# Designing a minibinder against a Panacibacter response regulator

## The starting design

The target was a response regulator from Panacibacter, possibly a single domain of it, and the binder was a 67-residue minibinder.

Target sequence: MSTNSRQVRSCLIDDDFIHQFGMKRMIQRYQPSEGVIEFSNGLDAINFFKTPHSDSEIPELIFLDINMPVMNGWEFMDEFVKIRSTIQKKIDIYILSSSTDSQDIQKAKSNPEITDYIVKPLTPDLLKNIFLSEKEKEQIH

Starting binder: PEISEEFLDFILDASPTERRLLVAYYLKTAAARGLVSRETYDRLRGADPAGLKRILREMRREVRRAR

This is the structural model for those sequences.
């Protein structure tokens, strides 16, 4: 019996309107029936994850920008790690950043809750591969 | 190529209003990494809607010819 492929729900955490717009349109191209959860800073995002939600309300993918006001992406990760054990769902977190600084990349690689560090731009090609990988992983075995 | 064929298709499939925002997204992110020549940046940023579409179509033809 094959497992049903399921839509992959995404969350965007980025304060930049142009980045939010471009990302949302690309995600909607590959996940048209799933809503995209959007936050303009880490504080609003972490408060969402601290509130009880049904499994279907929790996103499977987070695209997290680093440079944001109020609570930046690293501060969000620090808080997320503290509450991660209360969330019973696998969540892949992708850092999106303009930085190629080896310290930023190393910092992301040292955190087991971070799936990958992506230097902007995130392109339709790369996003397509991310969604294909998630769907294939769920269907294999 | 400076912009992949799939990304060019994505931008060209958009409405004229959304196309300009998608180009802005690309230029903002790619220019920070030096992936776009100054000439390409200036052409895309300075074009009116009809000119933008023409430039993007030419870029797509060039990418297709290089394959």
């Amino acid at each position: 019996m094959s497992t049903n492929s399921r839509q992959v729900r995404s969350c965007l955490i980025d304060d930049d309107f142009i980045h939010q717009f471009g990302m949302k349109r690309m995600i909607q191209r590959y996940q048209p029936s799933e809503g995209v959860i959007e936050f303009s800073n880490g504080l609003d995002a972490i408060n969402f994850f601290k509130t009880p939600h049904s499994d279907s309300e929790i996103p499977e993918l987070i695209f997290l920008d680093i440079n944001m006001p109020v609570m930046n992406g690293w501060e969000f990760m620090d808080e997320f790690v503290k509450i991660r054990s209360t969330i019973q769902k696998k969540i892949d977190i992708y850092i999106l950043s303009s930085s190629t600084d080896s310290q930023d990349i190393q910092k992301a690689k040292s955190n087991p809750e971070i799936t990958d560090y992506i230097v902007k731009p995130l392109t339709p090609d790369l996003l397509k591969n991310i969604f294909l990988s998630e769907k294939e992983k769920e269907q294999i075995h | 190529p400076e912009i992949s064929e799939e990304f060019l298709d994505f931008i060209l499939d958009a409405s004229p209003t959304e196309r300009r925002l998608l180009v802005a997204y690309y230029l903002k992110t790619a220019a920070a990494r030096g992936l776009v020549s100054r000439e390409t940046y200036d052409r895309l940023r300075g074009a009116d809607p009809a000119g933008l579409k023409r430039i993007l179509r030419e870029m797509r033809r060039e990418v297709r010819r290089a394959r």

Nothing was tested at the bench: the structures and all effects on binding came from computation.

The binder docked through its first two helices. On helix 1, E6 and F7 lay near the target's P124, F10 rested against the target's R25, M26, R29 and P124, and D13 formed a salt bridge with that R29. On helix 2, E18, L21 and L22 gathered around the target's F21, and E18 paired with the target's R25. Farther along, the binder's Y25 lay across the target's I18, H19, G22 and M26 and hydrogen-bonded to the backbone of L122. The binder's K28 paired with the target's D16, while its T29 and R33 reached the target stretch from V119 to P121.

Each mutant carried several replacements and was compared with the template, the best design up to that point.

## L22Q and A30P

In helix 2, L22 had leaned on the target's F21, and A30 had grazed the target's P121. The mutant ranked far worse, and no reliable binding mode emerged. Proline lacks the backbone NH that a helix needs, so it may have distorted helix 2, while glutamine put a polar group beside an aromatic ring.

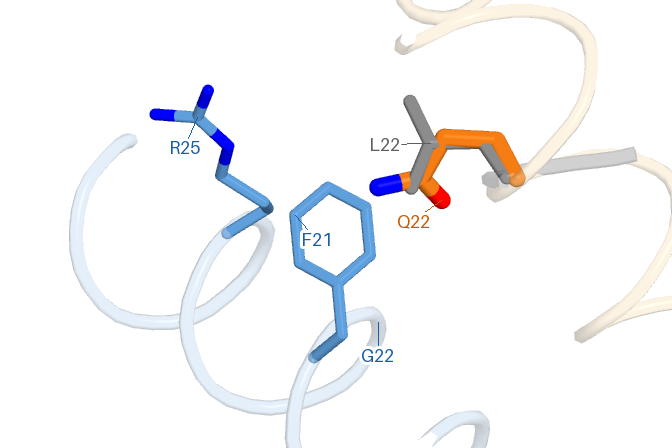
L22Q is shown with the target's F21, G22 and R25, with the old side chain in gray, the new one in orange and target residues in blue. In every panel, a dashed line is a polar contact in that particular model; some don't hold up in repeat predictions, and the text doesn't count them.

## F10V and L35N

F10 had spanned the target's R25, M26, R29 and P124, while the loop residue L35 had only brushed the target's P121. This pair gave a much poorer predicted binder. V10 retained only R29, N35 made no lasting contact, and several neighboring contacts shifted. Valine was probably too small to cover the surface under the ring, though the loop replacement may have contributed.

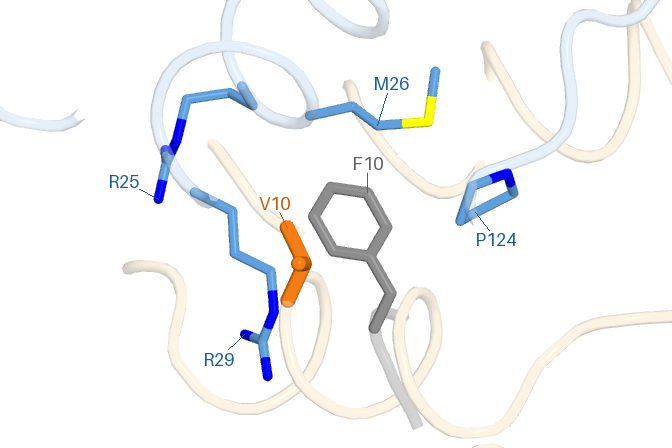
F10V is shown with the target's R25, M26, R29 and P124.

## F7M and A24L

F7 in helix 1 had rested on the target's T123 and P124, and A24 in helix 2 on the target's I18. The mutant ranked better and became the template. M7 kept the same partners, while L24 only skimmed I18. Elsewhere, the binder's Y25 gained the target's M23, and the target's P121 exchanged the binder's T29 for its Y26. A subtle reseating of the helices may explain the gain better than either side chain's own contacts.

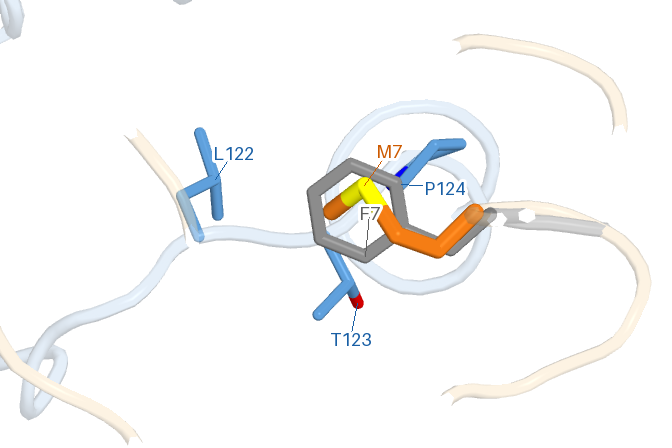
F7M is shown with the target's L122, T123 and P124.

## D13Q and E18M

Both original residues had formed salt bridges, D13 with the target's R29 and E18 with the target's R25, and E18 had also touched the target's F21. The ranking fell sharply, and the binder could not be placed with confidence. Neutral side chains presumably left these arginines without their charge partners.

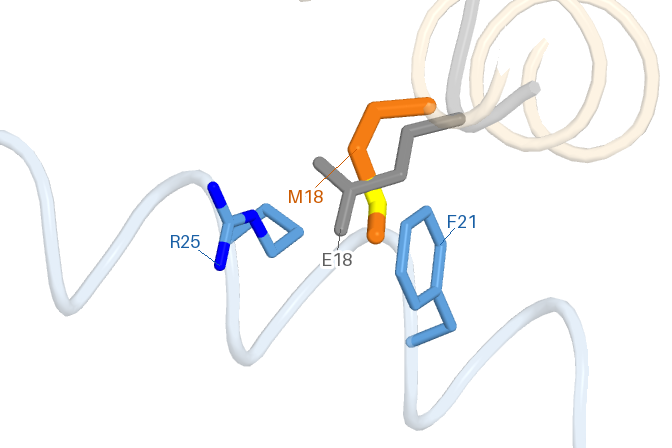
E18M is shown with the target's F21 and R25.

## E18G and A30V

E18 had engaged the target's F21 and R25, and A30 had sat at the edge of the target's P121. The result was a far poorer predicted binder. G18 lost the salt bridge and scarcely reached F21. V30 and the binder's T29 settled against P121, but the binder's M7, Y25 and Y26 each lost contact elsewhere or with that proline. Losing the acid was a likely cost, as was glycine's tendency to loosen a helix.

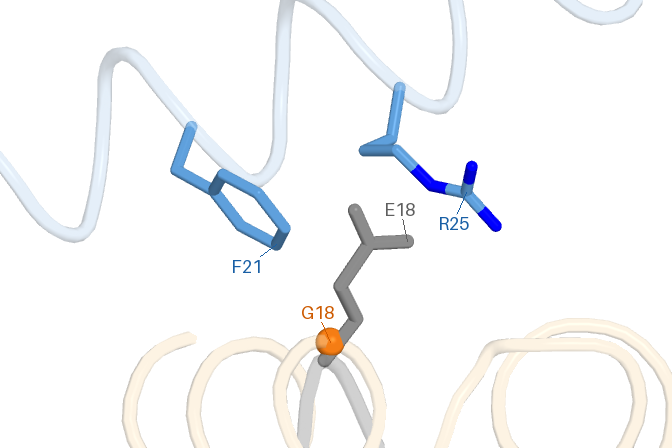
E18G is shown with the target's F21 and R25.

## E6D and E18D

E6 had lain against the target's D125, despite their like charges, and E18 had paired with the target's R25 beside F21. With both acids shortened, the mutant ranked better and took over as the template. D6 gained a hydrogen bond to the backbone of D125, although the like charges stayed close. D18 kept its salt bridge and F21 contact and now also nestled against R25, while the binder's Y25 lost the target's M23. The shorter side chains may have fitted more snugly without sacrificing charge.

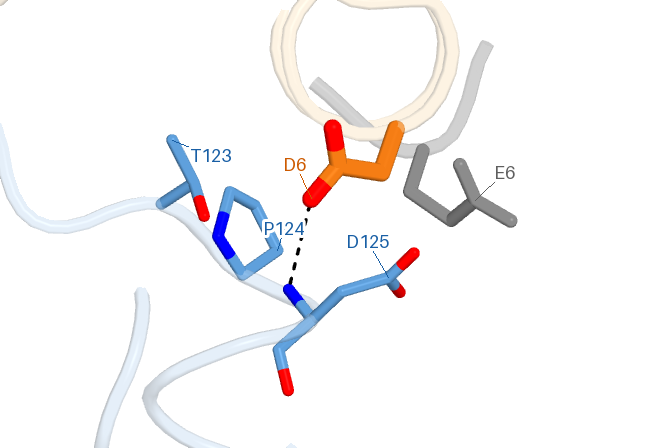
E6D is shown with the target's T123, P124 and D125.

## E39R and R43A

Neither E39 nor R43, both in helix 3, had made lasting contact with the target. The ranking was essentially unchanged, and the template stayed. The new residues also lay clear of the target, which probably explains why even a charge reversal mattered so little.

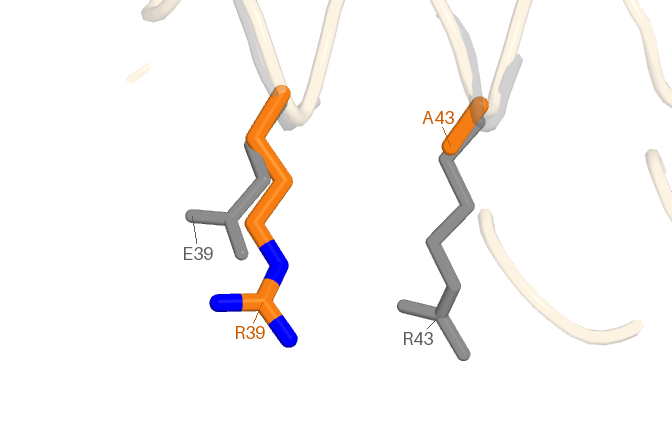
E39R and R43A are shown, with no target residue near enough to be drawn.

## M7L, L21I, K28H and T29E

M7 had touched the target's T123 and P124, and L21 the target's F21. K28 had formed a salt bridge with the target's D16, and T29 had met the target's K120. This mutant ranked much worse and yielded no dependable complex. Histidine, being mostly neutral, would pair poorly with D16, and the new glutamate added negative charge nearby, but no single replacement could be blamed.

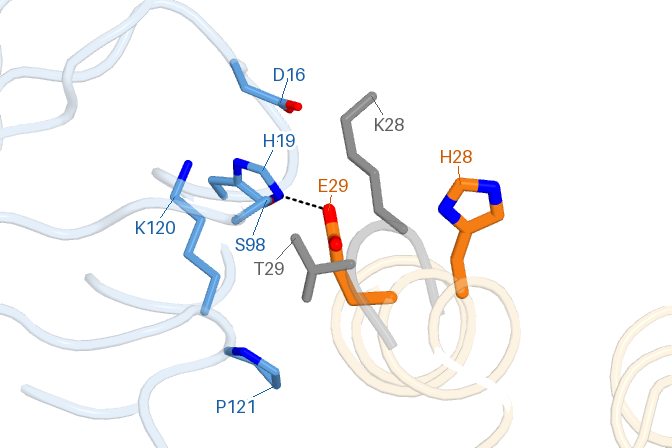
T29E and K28H are shown with the target's D16, H19, S98, K120 and P121.

## F10R and L21A

F10 had covered the patch around the target's M26 and P124, and L21 had rested on the target's F21. Replacing them produced a far poorer predicted binder whose position was uncertain. Arginine would bring positive charge close to the target's R25 and R29, and alanine would offer F21 little nonpolar surface.

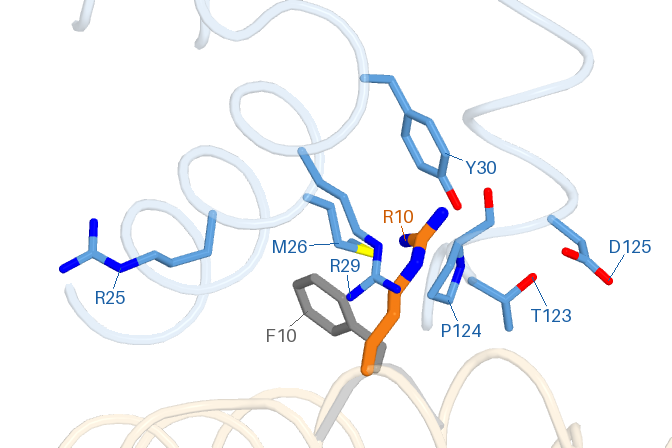
F10R, overlaid on the template's pose, is shown with the target's R25, M26, R29, Y30 and P124.

## I11M, S15P, L22I and A32E

I11 in helix 1, S15 in the following loop and A32 in helix 2 had no steady target partners, whereas L22 had touched the target's F21 and R25. The mutant was a better predicted binder, and all four replacements passed into the template. I22 kept only R25, E32 grazed the target's S98, and M11 and P15 stayed off the target. The binder's Y25 traded the target's I18 for M23. These contacts did not explain the gain, though proline may have stiffened the loop.

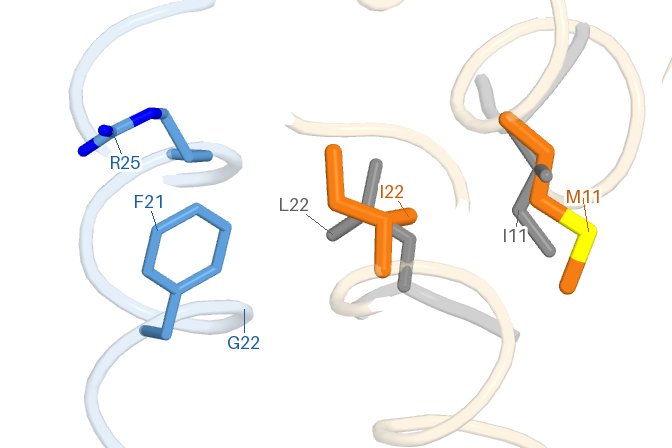
L22I and I11M are shown with the target's F21, G22 and R25.

## D18T and R33K

D18 had paired with the target's R25 next to F21. R33 had lain along the target's V119 and hydrogen-bonded to the backbone of K120. The mutant ranked far below the template. T18 kept F21 but lost R25, while K33 left V119, touched K120 and hydrogen-bonded to the target's S98 backbone instead. The missing salt bridge was again a likely cause, and lysine's different anchoring may have added to it.

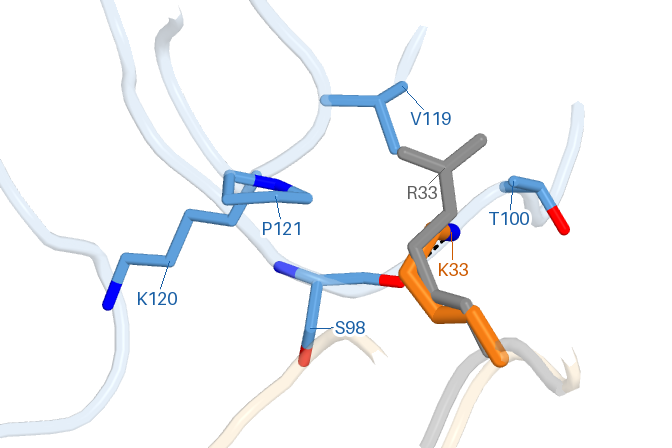
R33K is shown with the target's S98, V119, K120 and P121.

## D9P, F10N, I22L and E32R

D9 had just reached the target's R29, and F10 had covered the M26 patch. I22 had touched the target's R25, and E32 had brushed the target's S98. A much poorer predicted binder resulted, with no trustworthy pose. Proline could have disrupted helix 1 just where a small polar residue displaced the ring. Leucine at 22 was a less likely cause, since earlier templates had carried it.

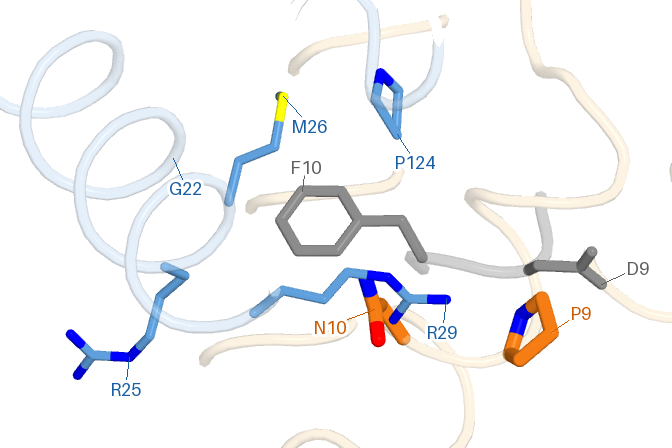
F10N and D9P, overlaid on the template's pose, are shown with the target's R25, M26, R29 and P124.

## F10M and R33I

F10 had contacted the target's R25, M26, R29 and P124, and R33 had held the target's V119 and K120 backbone. This mutant ranked far worse. M10 preserved all of the ring's partners, but I33 lost the hydrogen bond and only skimmed K120 and P121. Losing arginine may have been enough, or flexible methionine may have fitted less well than a flat ring.

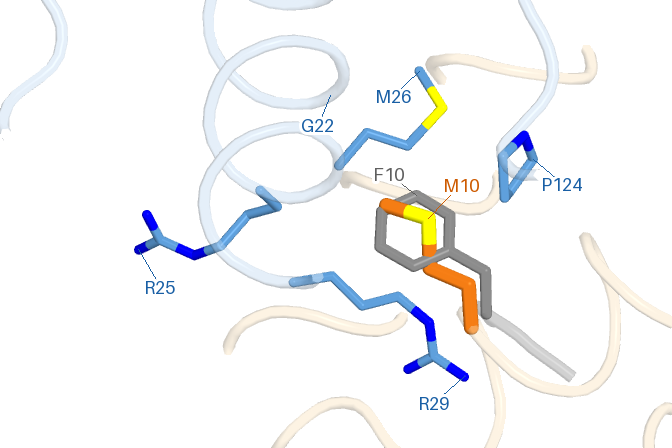
F10M is shown with the target's G22, R25, M26, R29 and P124.

## D9Q and F10Y

D9 had lain at the fringe of the target's R29, beside F10 on the M26 patch. The pair made a much poorer predicted binder. Q9 had no steady partner, and Y10 hydrogen-bonded to the target's M26 backbone but lost R25. The binder's D6 also slipped off the target's P124, and its I22 off R25. Accommodating the hydroxyl may have shifted the binder, and removing an acid near R29 may also have hurt.

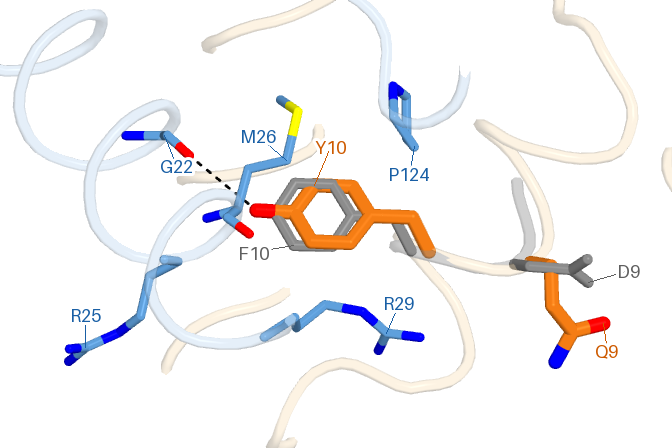
F10Y and D9Q are shown with the target's R25, M26, R29 and P124.

## D6E and K28R

D6 had touched the target's P124 and D125, hydrogen-bonding to the latter's backbone, and K28 had paired with the target's D16. The mutant ranked about level with the template, which was retained. E6 lost P124 and the hydrogen bond, while R28 kept the salt bridge and reached the target's I18. Either both replacements were tolerated or their effects offset each other.

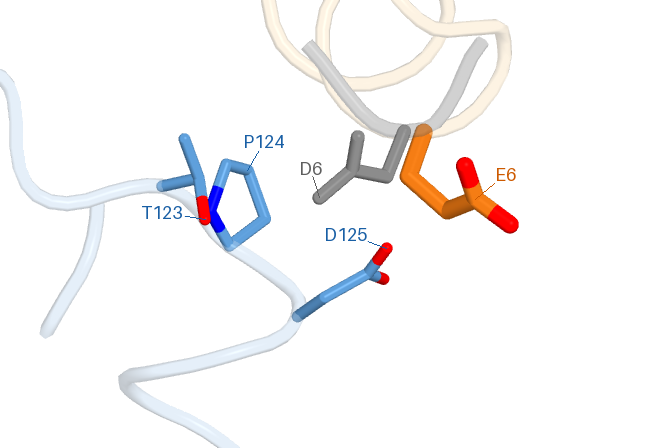
D6E is shown with the target's T123, P124 and D125.

## D6F, D9Y, Y25T and T29L

In helix 1, D6 had met the target's P124 and D125, and D9 had grazed the target's R29. In helix 2, Y25 had spanned the target's H19, G22, M23 and M26 and bonded to the L122 backbone, while T29 had touched the target's K120. The mutant ranked far worse. It adopted a different pose, with F6 in the site vacated by Y25 and Y9 near the target's P121 and P124. T25 moved to the target's F21, and L29 to its F17, I18 and F21. Removing one aromatic residue and adding others elsewhere apparently redirected the docking.

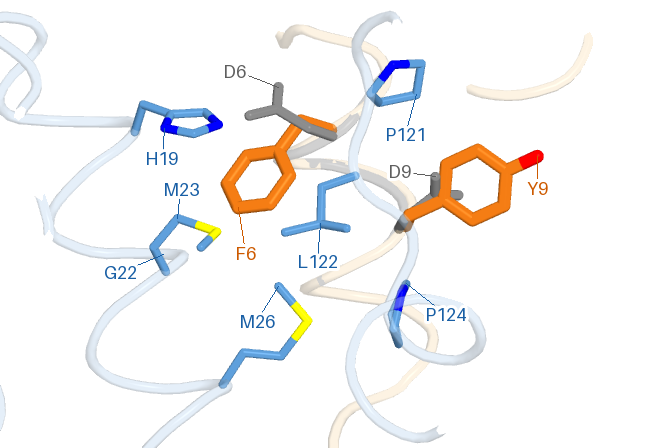
D6F and D9Y are shown with the target's H19, G22, M23, M26, P121, L122 and P124, with the old binder overlaid on the new pose.

## The final design

The best design carried E6D, F7M, I11M, S15P, E18D, L22I, A24L and A32E. It ranked far better than the start, and its interface was predicted with confidence.

Final binder: PEISEDMLDFMLDAPPTDRRLIVLYYLKTAAERGLVSRETYDRLRGADPAGLKRILREMRREVRRAR

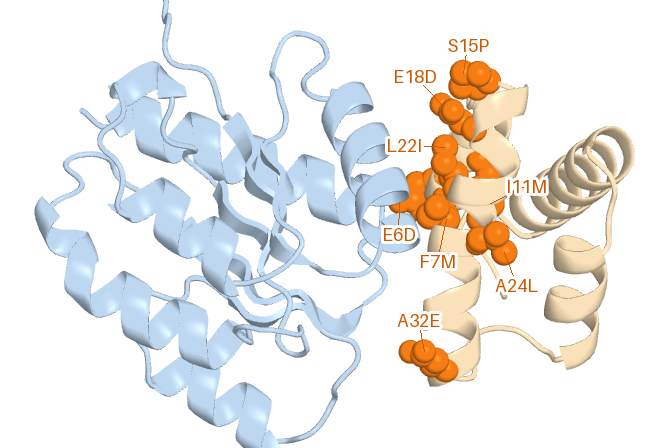
The whole final complex is shown with the target in pale blue, the binder in pale orange and the side chains that differ from the start as orange spheres.

## What this target wants

Because replacements always came in groups, each preference is an inference. The predictions favored two aromatic anchors on the binder: phenylalanine at 10, over the target's M26 and P124, and tyrosine at 25, reaching the target's L122 backbone. Nonpolar residues at 7, 21 and 22 supported them.

Around this core, the predictions favored matching charges. Acids at binder positions 13 and 18 met the target's R29 and R25, and lysine or arginine at 28 met the target's D16. Arginine at 33 held the target's V119 and K120, and either acid served at 6. Positions 39 and 43 tolerated change.

The changes to avoid, judging by the mutants that ranked far worse, were replacing either anchor, even with a similar residue at 10, neutralizing position 18, losing the arginine at 33, and putting proline within an interface helix.